Editing a nanobody against the signal recognition particle 19 kDa protein

The starting design is a nanobody that sits against a lysine- and arginine-rich, largely helical face of its target, the signal recognition particle 19 kDa protein from Methanobacteriaceae. All structures and changes in binding here are computed, and none is measured.

Target sequence: MNLIIWPTYLDSRKSRSEGRRVPLEYAVESPTASEILRAARKLQLEASMESDRAYPPSWWESSGRVVVEYNGKKSELLPKIARLVRSSRKR

Starting nanobody: QVQLQESGGGLVQAGGSLRLSCAASGRGLSNLQIGWFRQAPGTEREFVAAILWSEGLTYYADSVKGRFTISIDKAKNTVYLQMNSLKPEDTAVYYCAAADIKSYAEEFQYWGQGTQVTVSS

The two are predicted to dock like this:
């Protein structure tokens, strides 16, 4: 089954009503589709990026999106992606 | 450099359990994702499970979800794979593998030598 992941889902700058779908404790400031793609692949998931897509509620922010083959629950995967993006960023 | 050494493989009847261990040594262990792949004869190596060293995030292949549990004992620098409800199709050489999560590379970079698990019917 294909799951669509928009960067807004993981974005600490966004409220839940603006599209964030993970708790702030896992969220990441201004996540990119590229970071999400790498995280999905590090989790050993088949994933691809669609660079020309804009998230409808924030259409003016061209973000792209990631398509992931995943047979589990989105609510279980999104926090894992977010945590891995955050851990990969640490300086 | 990271070094990995597996142990705990063996012969077990279907429905049984085994626990694999992967002892890790070297630098930068806290930056690792570390886990298990397996390979049966004539097949490609497949992912089984992994854990992030520092925060403990786990993830599993669909084929083992609910039956296998990965865990870490940081005091012993050892990652465990508890394998329950084993099936003949779980028969394979199991490899411990690790990757630096801060690396741009998406692939696991460090590999153990493997330990044989055989599940008889």
């Amino acid at each position: 089954m294909n799951l669509i992941i928009w960067p807004t889902y993981l974005d600490s700058r966004k409220s839940r009503s603006e599209g964030r779908r993970v708790p702030l404790e896992y969220a990441v400031e201004s996540p990119t589709a590229s970071e999400i793609l790498r995280a999905a692949r590090k989790l050993q998931l088949e994933a691809s990026m669609e660079s020309d897509r804009a998230y409808p509620p924030s259409w003016w922010e061209s973000s792209g999106r990631v398509v992931v083959e995943y047979n589990g629950k989105k609510s279980e995967l999104l926090p894992k992606i977010a945590r891995l993006v955050r851990s990969s960023r640490k300086r | 450099q990271v070094q990995l050494q597996e142990s705990g493989g063996g012969l077990v009847q279907a429905g049984g359990s085994l626990r694999l261990s992967c002892a890790a040594s070297g630098r930068g262990l806290s930056n690792l994702q570390i886990g298990w792949f397996r390979q049966a004869p004539g097949t490609e190596r497949e992912f089984v499970a992994a854990i992030l060293w520092s925060e403990g995030l786990t993830y599993y292949a669909d084929s083992v979800k609910g039956r296998f549990t990965i865990s870490i004992d940081k005091a012993k620098n050892t990652v465990y794979l508890q394998m329950n409800s084993l099936k003949p199709e779980d028969t394979a050489v199991y490899y411990c593998a690790a990757a630096d999560i801060k690396s741009y590379a998406e692939e696991f970079q460090y590999w153990g030598q493997g330990t044989q698990v055989t599940v008889s019917s």

Numbering runs sequentially along each chain, without an antibody scheme. The binder's CDR2 lies against target Leu43, Lys80, Arg83 and Leu84, while its CDR3 reaches Arg38, Arg41, Lys42, Ser87, Ser88 and Lys90. Each design edits the reference, meaning the best binder so far.

Binder Gln33, in CDR1, only grazes target Lys42. Is Q33L worth making?

Result: Probably, yes. A gain in binding is predicted, and this becomes the reference. Leu33 packs on Lys42, likely because leucine suits the hydrocarbon stem of a lysine. Binder Phe37 also gains contact with target Gln44, though binder Tyr59 loses a hydrogen bond.

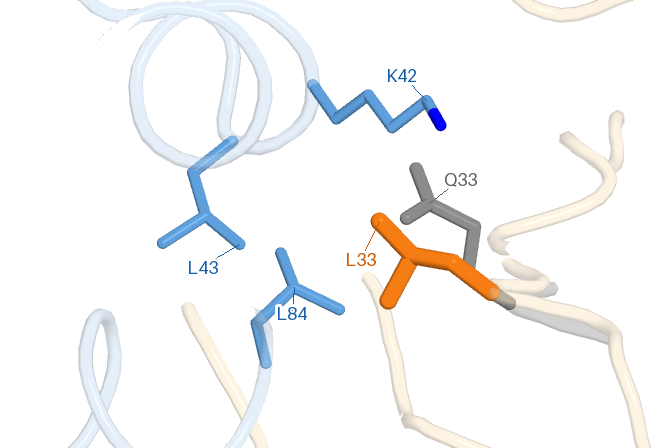
Q33L beside target Lys42, Leu43 and Leu84, with the old side chain gray, the new one orange and target residues blue. Throughout, dashed lines are the polar contacts of just the one model drawn; some don't hold up in repeat predictions, and the text doesn't count them.

Binder Asp100 makes a backbone hydrogen bond to target Lys42, and binder Ile101 packs on Leu84, Ser87 and Ser88. Would D100Q+I101Y disrupt binding?

Result: Yes, predicted binding falls sharply, with no reliable placement on the target. Tyrosine may be too large for this spot, but the lost aspartate could also matter.

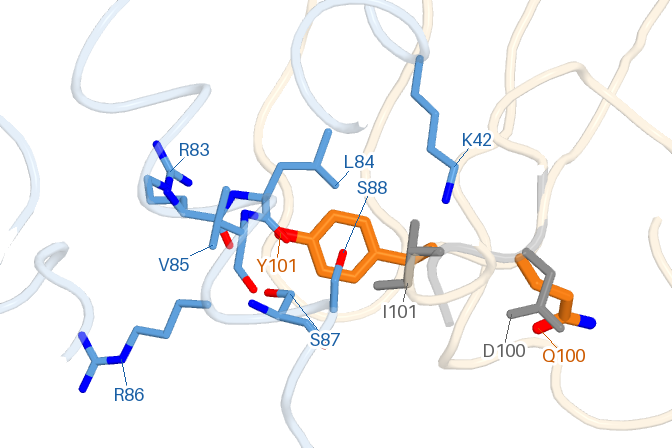
D100Q+I101Y laid onto the reference pose, near target Lys42, Leu84, Ser87 and Ser88.

Binder Leu33 rests on target Lys42, and binder Ile101 on Leu84, Ser87 and Ser88. Is L33S+I101T a stronger binder?

Result: No, it is predicted to be far weaker, and its position is uncertain. Making both side chains smaller and polar may remove too much nonpolar surface at once.

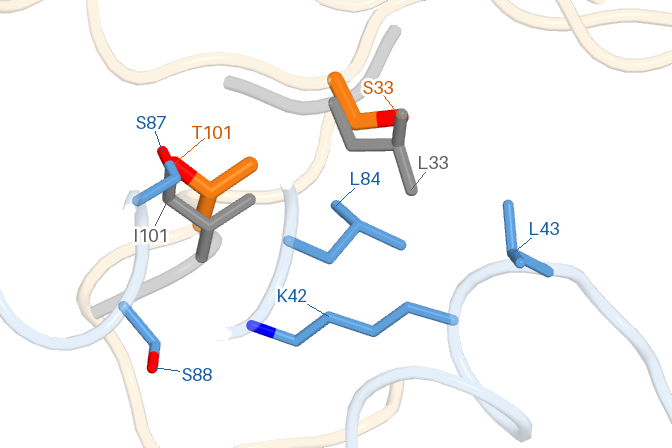
L33S+I101T near target Lys42, Leu84, Ser87 and Ser88.

Next to binder Ile101, Lys102 packs on target Ser88 and hydrogen-bonds to the backbone of Ser87 and Lys90. Is I101V+K102R worth trying?

Result: Probably, yes. Binding is expected to improve, and both edits enter the reference. Val101 still covers Leu84, Ser87 and Ser88, Arg102 keeps the Ser88 contact, and binder Leu52 now reaches Ser87. Hydrogen bonds are lost, so a better fit may explain the gain.

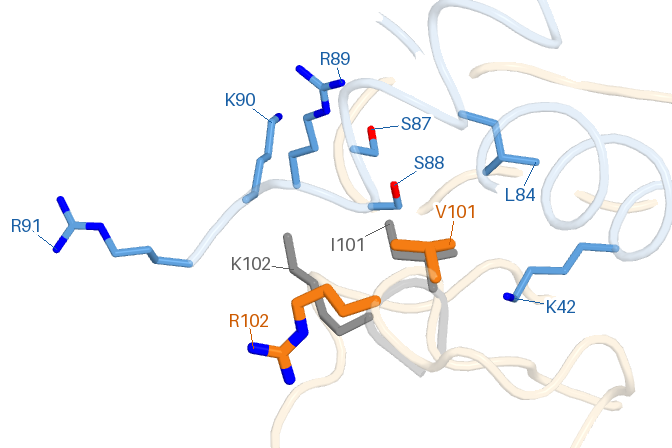
I101V+K102R with target Leu84, Ser87, Ser88 and Lys90.

Binder Leu52 packs on target Leu84 and Ser87, and the backbone of binder Ser103 bonds to Lys42. Would L52P+S103W disrupt binding?

Result: Yes, a large loss is predicted, and no dependable pose emerges. Proline could distort CDR2, or tryptophan could crowd the target.

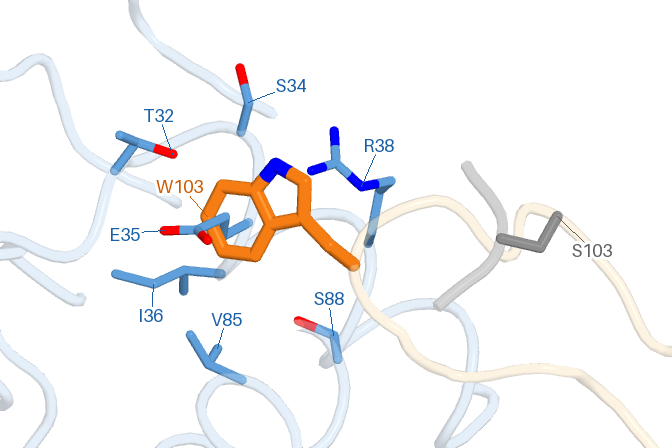
S103W laid onto the reference pose, near target Glu35, Arg38 and Ser88.

Binder Tyr104 lies against target Arg38. Is the Y104D variant a stronger binder?

Result: No, it is predicted to bind about as well, so the reference stays. Asp104 still packs on Arg38 and adds a salt bridge, which perhaps just makes up for the missing ring.

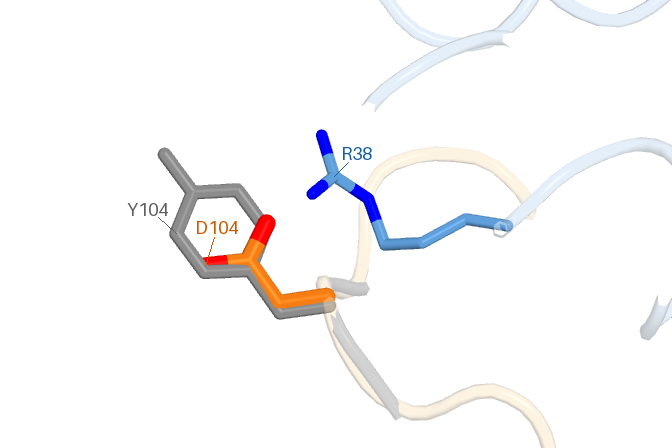
Y104D beside target Arg38.

Binder Leu57 packs on target Lys80 and Arg83. Binder Glu106 packs on Arg38 and Arg41, forming a salt bridge with the latter. Is L57D+E106D worthwhile?

Result: Probably not; binding is predicted to fall. Asp57 pairs with Arg83 and Asp106 with Arg41, but they no longer pack on Lys80 and Arg38, respectively. Charge pairing seems a poor trade for that packing.

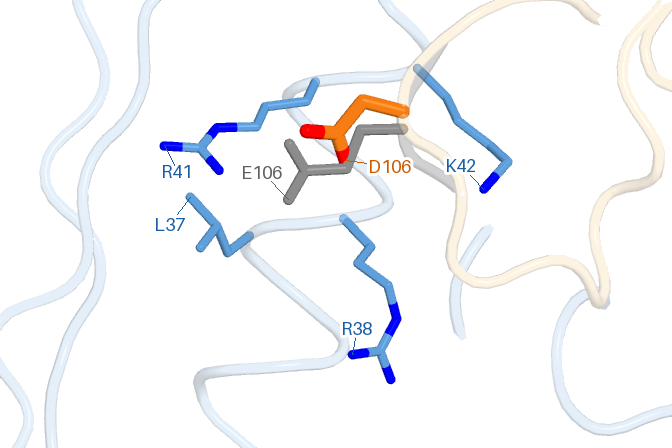
E106D near target Arg38, Arg41 and Lys42.

Binder Leu57 covers target Lys80 and Arg83, and binder Val101 covers Leu84, Ser87 and Ser88. Would L57F+V101I disrupt binding?

Result: Yes, modelled binding drops steeply. Phe57 leaves Arg83 for target Tyr26, and both Ile101 and binder Arg102 lack contact with Ser88. Isoleucine served at 101 in earlier references, which makes the ring the likelier cause.

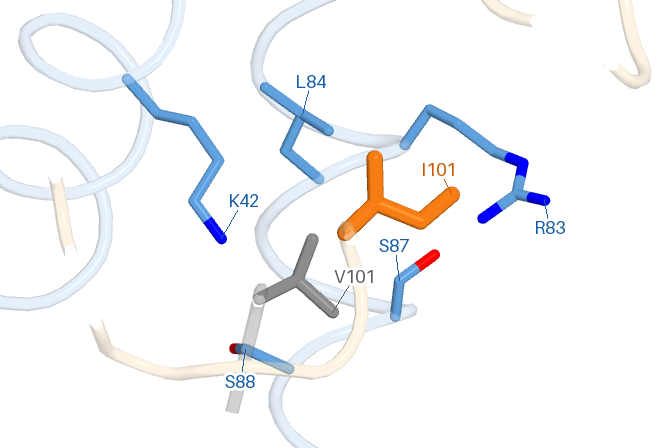
V101I near target Leu84, Ser87 and Ser88.

Binder Arg102 packs on target Ser88. Does R102K give a stronger binder?

Result: No, a weaker one is predicted. Lys102 only brushes the target from Ser87 to Lys90. Since the charge is unchanged, arginine's broad, flat tip probably packs better here.

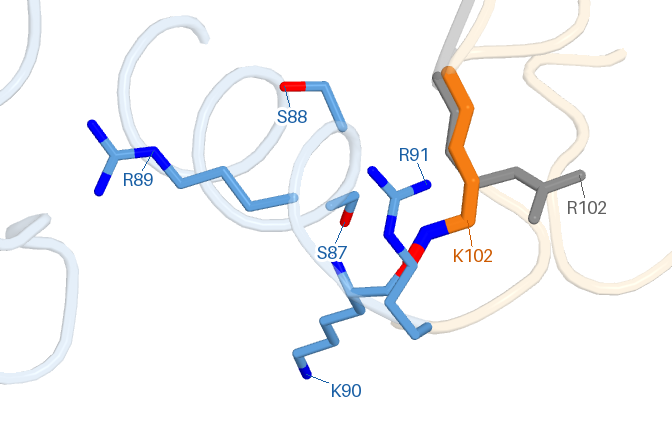
R102K beside target Ser87, Ser88, Arg89 and Lys90.

Binder Leu57 sits on target Lys80 and Arg83, and binder Glu106 on Arg38 and Arg41. Is L57F+E106N worth making?

Result: Probably not; a large drop in binding is expected. Phe57 keeps leucine's partners, so its contacts reveal no fault. Asn106 gives up both the Arg41 salt bridge and the Arg38 packing, and either edit could be responsible.

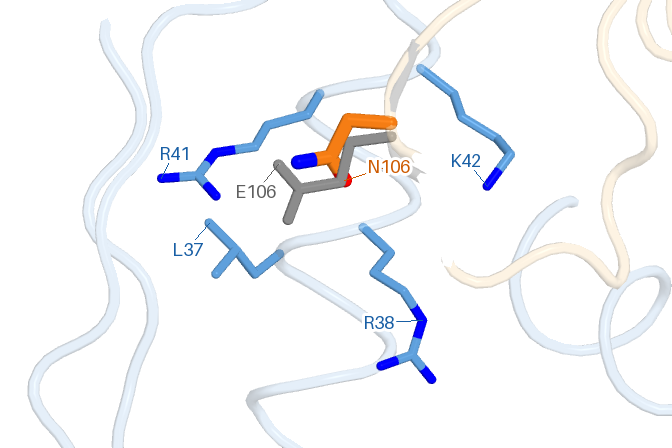
E106N near target Arg38, Arg41 and Lys42.

Binder Tyr59 packs on target Leu43, Tyr70 and Lys80, while binder Glu106 touches Arg38 and pairs with Arg41. Would Y59W+E106T disrupt binding?

Result: No, predicted binding improves, and both edits join the reference. Trp59 keeps tyrosine's partners, reaches Leu45 and Leu77, and hydrogen-bonds to the Leu43 backbone. Thr106 packs on both arginines without a salt bridge. The larger ring plausibly fills a hydrophobic patch, though its share of the gain is not isolated.

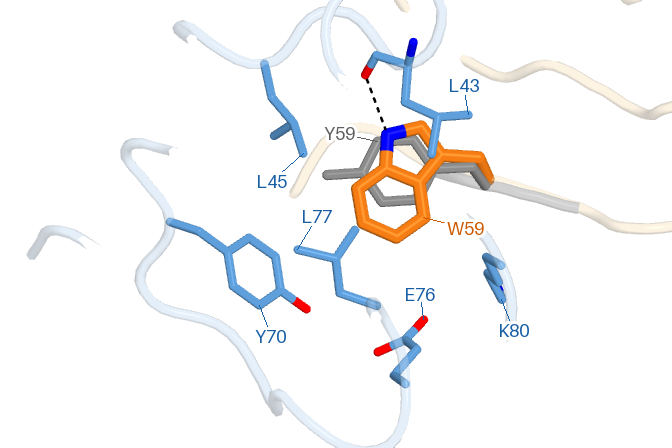
Y59W among target Leu43, Leu45, Tyr70, Leu77 and Lys80.

Binder Leu33 contacts target Lys42, and binder Leu57 contacts Lys80 and Arg83. Is L33P+L57F a stronger binder?

Result: No, it is predicted to be much weaker and cannot be placed with confidence. Proline may bend the backbone, and Phe57 has already appeared in other large losses.

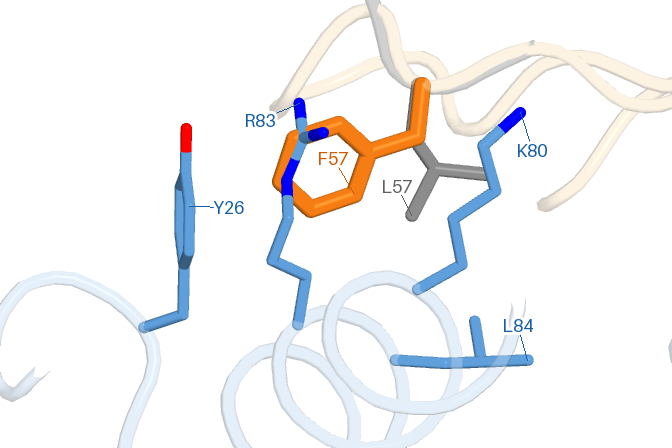
L57F laid onto the reference pose, near target Tyr26, Lys80 and Arg83.

Binder Leu33 packs on target Lys42, which binder Asp100 now only skims. Is L33N+D100E worth trying?

Result: Probably not; predicted binding falls heavily, leaving no trustworthy pose. Asparagine may cover the lysine stem poorly, or the longer glutamate may unsettle CDR3.

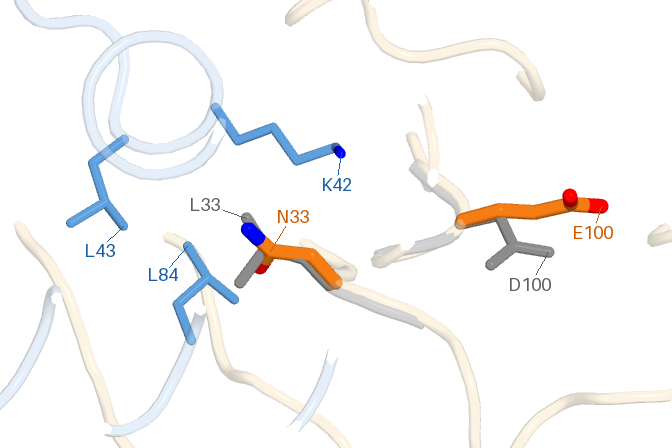
L33N+D100E laid onto the reference pose, near target Lys42, Leu43 and Leu84.

Binder Leu57 lies on target Lys80 and Arg83. Binder Val101 packs on Leu84, Ser87 and Ser88, and its backbone bonds to Lys42. Would L57Y+V101T disrupt binding?

Result: Yes, severely, according to the prediction. Tyr57 trades Lys80 for target Tyr26. Thr101 hydrogen-bonds to Ser87 but loses Ser88 and Lys42, and binder Leu52 comes off Leu84. A ring at 57 may be shifting CDR2.

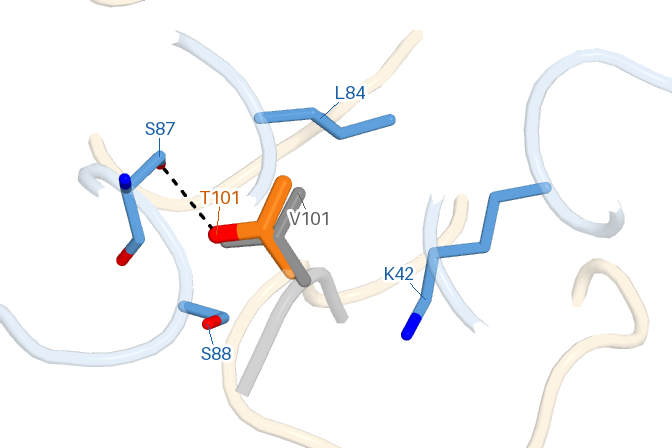
V101T near target Lys42, Leu84, Ser87 and Ser88.

Binder Leu52 and Val101 both pack on target Leu84 and Ser87. Is L52M+V101G a stronger binder?

Result: No, weaker binding is expected. Met52 keeps both contacts, but Gly101 retains only the backbone bond to Lys42, and binder Trp59 loses Leu45 and Tyr70. Removing the valine side chain probably leaves a gap.

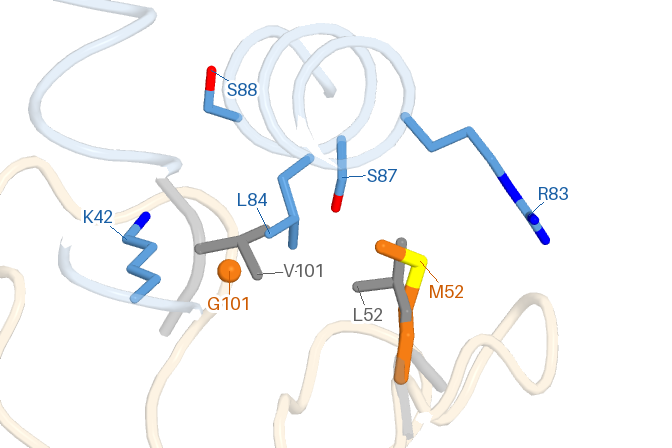
L52M+V101G near target Lys42, Arg83, Leu84 and Ser87.

Binder Leu52 touches target Leu84 and Ser87, and binder Thr106 touches Arg38 and Arg41. Is L52M+T106L worthwhile?

Result: Probably not; binding is predicted to decline. Both new residues keep these contacts, and Met52 adds Arg83. However, binder Val101 loses Leu84 and its bond to Lys42, so the longer side chains may be displacing CDR3.

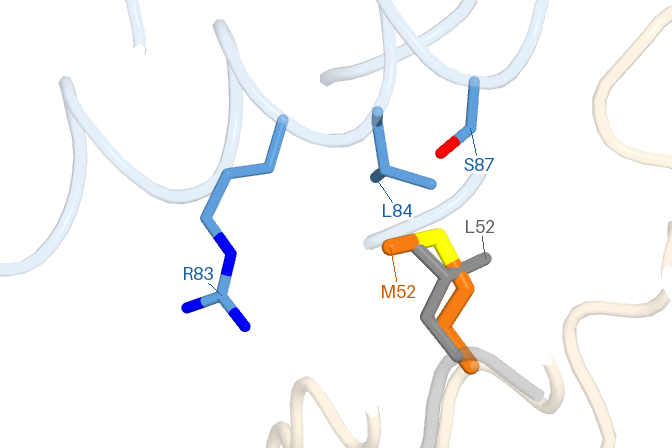
L52M beside target Arg83, Leu84 and Ser87.

Binder Arg102 packs on target Ser88, close to the like charge of Arg91, and binder Thr106 rests on Arg38 and Arg41. Would R102K+T106E disrupt binding?

Result: Yes, predicted binding weakens. Lys102 bonds to the Lys90 backbone and Glu106 restores the Arg41 salt bridge, but binder Val101 loses its bond to Lys42. R102K was unfavorable alone, so it may account for this loss.

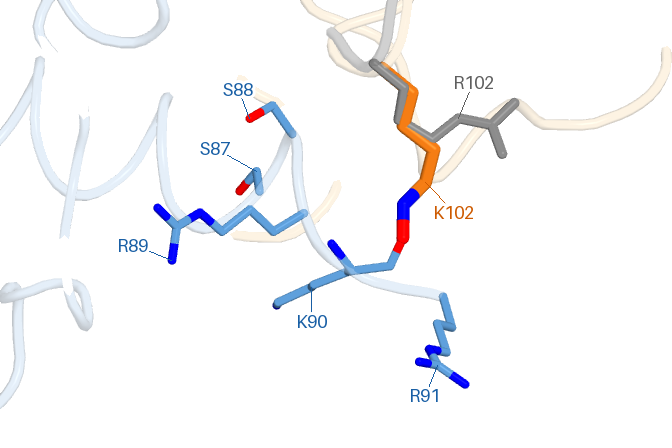
R102K beside target Ser88, Lys90 and Arg91.

The backbone of binder Thr58 bonds to target Lys80, while binder Val101 contacts Lys42, Leu84, Ser87 and Ser88. Is T58Q+V101T a stronger binder?

Result: No, predicted binding is about the same, and the reference stays. Gln58 keeps the backbone bond. Thr101 hydrogen-bonds to Ser87, perhaps offsetting the loss of valine's other partners. This tolerance suggests that the earlier losses with Thr101 owed more to Ser33 and Tyr57.

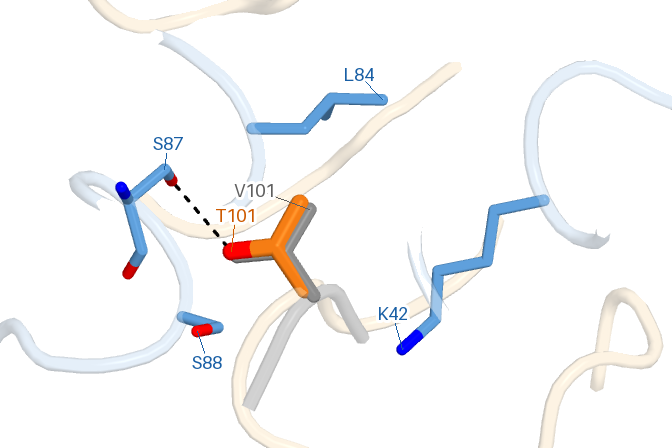
V101T with target Lys42, Leu84, Ser87 and Ser88.

The best design overall carries Q33L+Y59W+I101V+K102R+E106T. It is predicted to bind far better than the start, with a confidently modelled interface.

Final nanobody: QVQLQESGGGLVQAGGSLRLSCAASGRGLSNLLIGWFRQAPGTEREFVAAILWSEGLTWYADSVKGRFTISIDKAKNTVYLQMNSLKPEDTAVYYCAAADVRSYATEFQYWGQGTQVTVSS

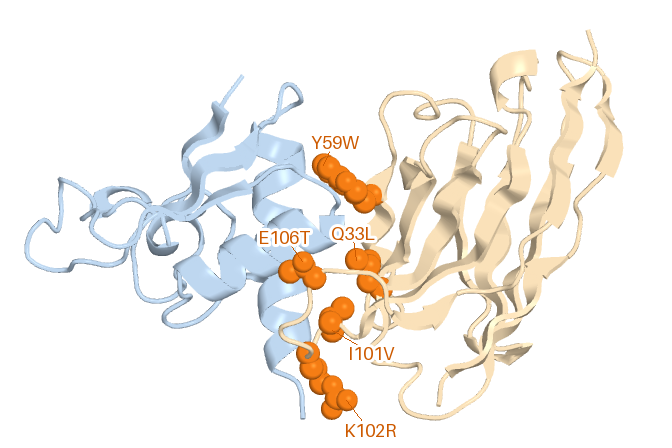
The final complex, with the target pale blue, the binder pale orange and side chains that differ from the start as orange spheres.

The predictions favor close packing on this positively charged face over added salt bridges. They favor binder Leu33 on the stem of target Lys42, binder Leu57 across Lys80 and Arg83, and binder Leu52 on Leu84 and Ser87. The large ring of binder Trp59 suits the patch formed by target Leu43, Leu45, Tyr70 and Leu77.

In CDR3, they favor a small branched residue at 101, arginine over lysine at 102 against target Ser88, and a backbone placed to hydrogen-bond with target Lys42. Binder position 104 accepts tyrosine or aspartate, and threonine at 106 covers target Arg38 and Arg41 without needing a charge.

The predictions argue against aromatic rings at binder position 57, small polar residues at 33, proline at 33 or 52, glycine or tyrosine at 101, tryptophan at 103 and replacing Asp100. Each of these was tried only alongside another edit, so the individual warnings remain inferences.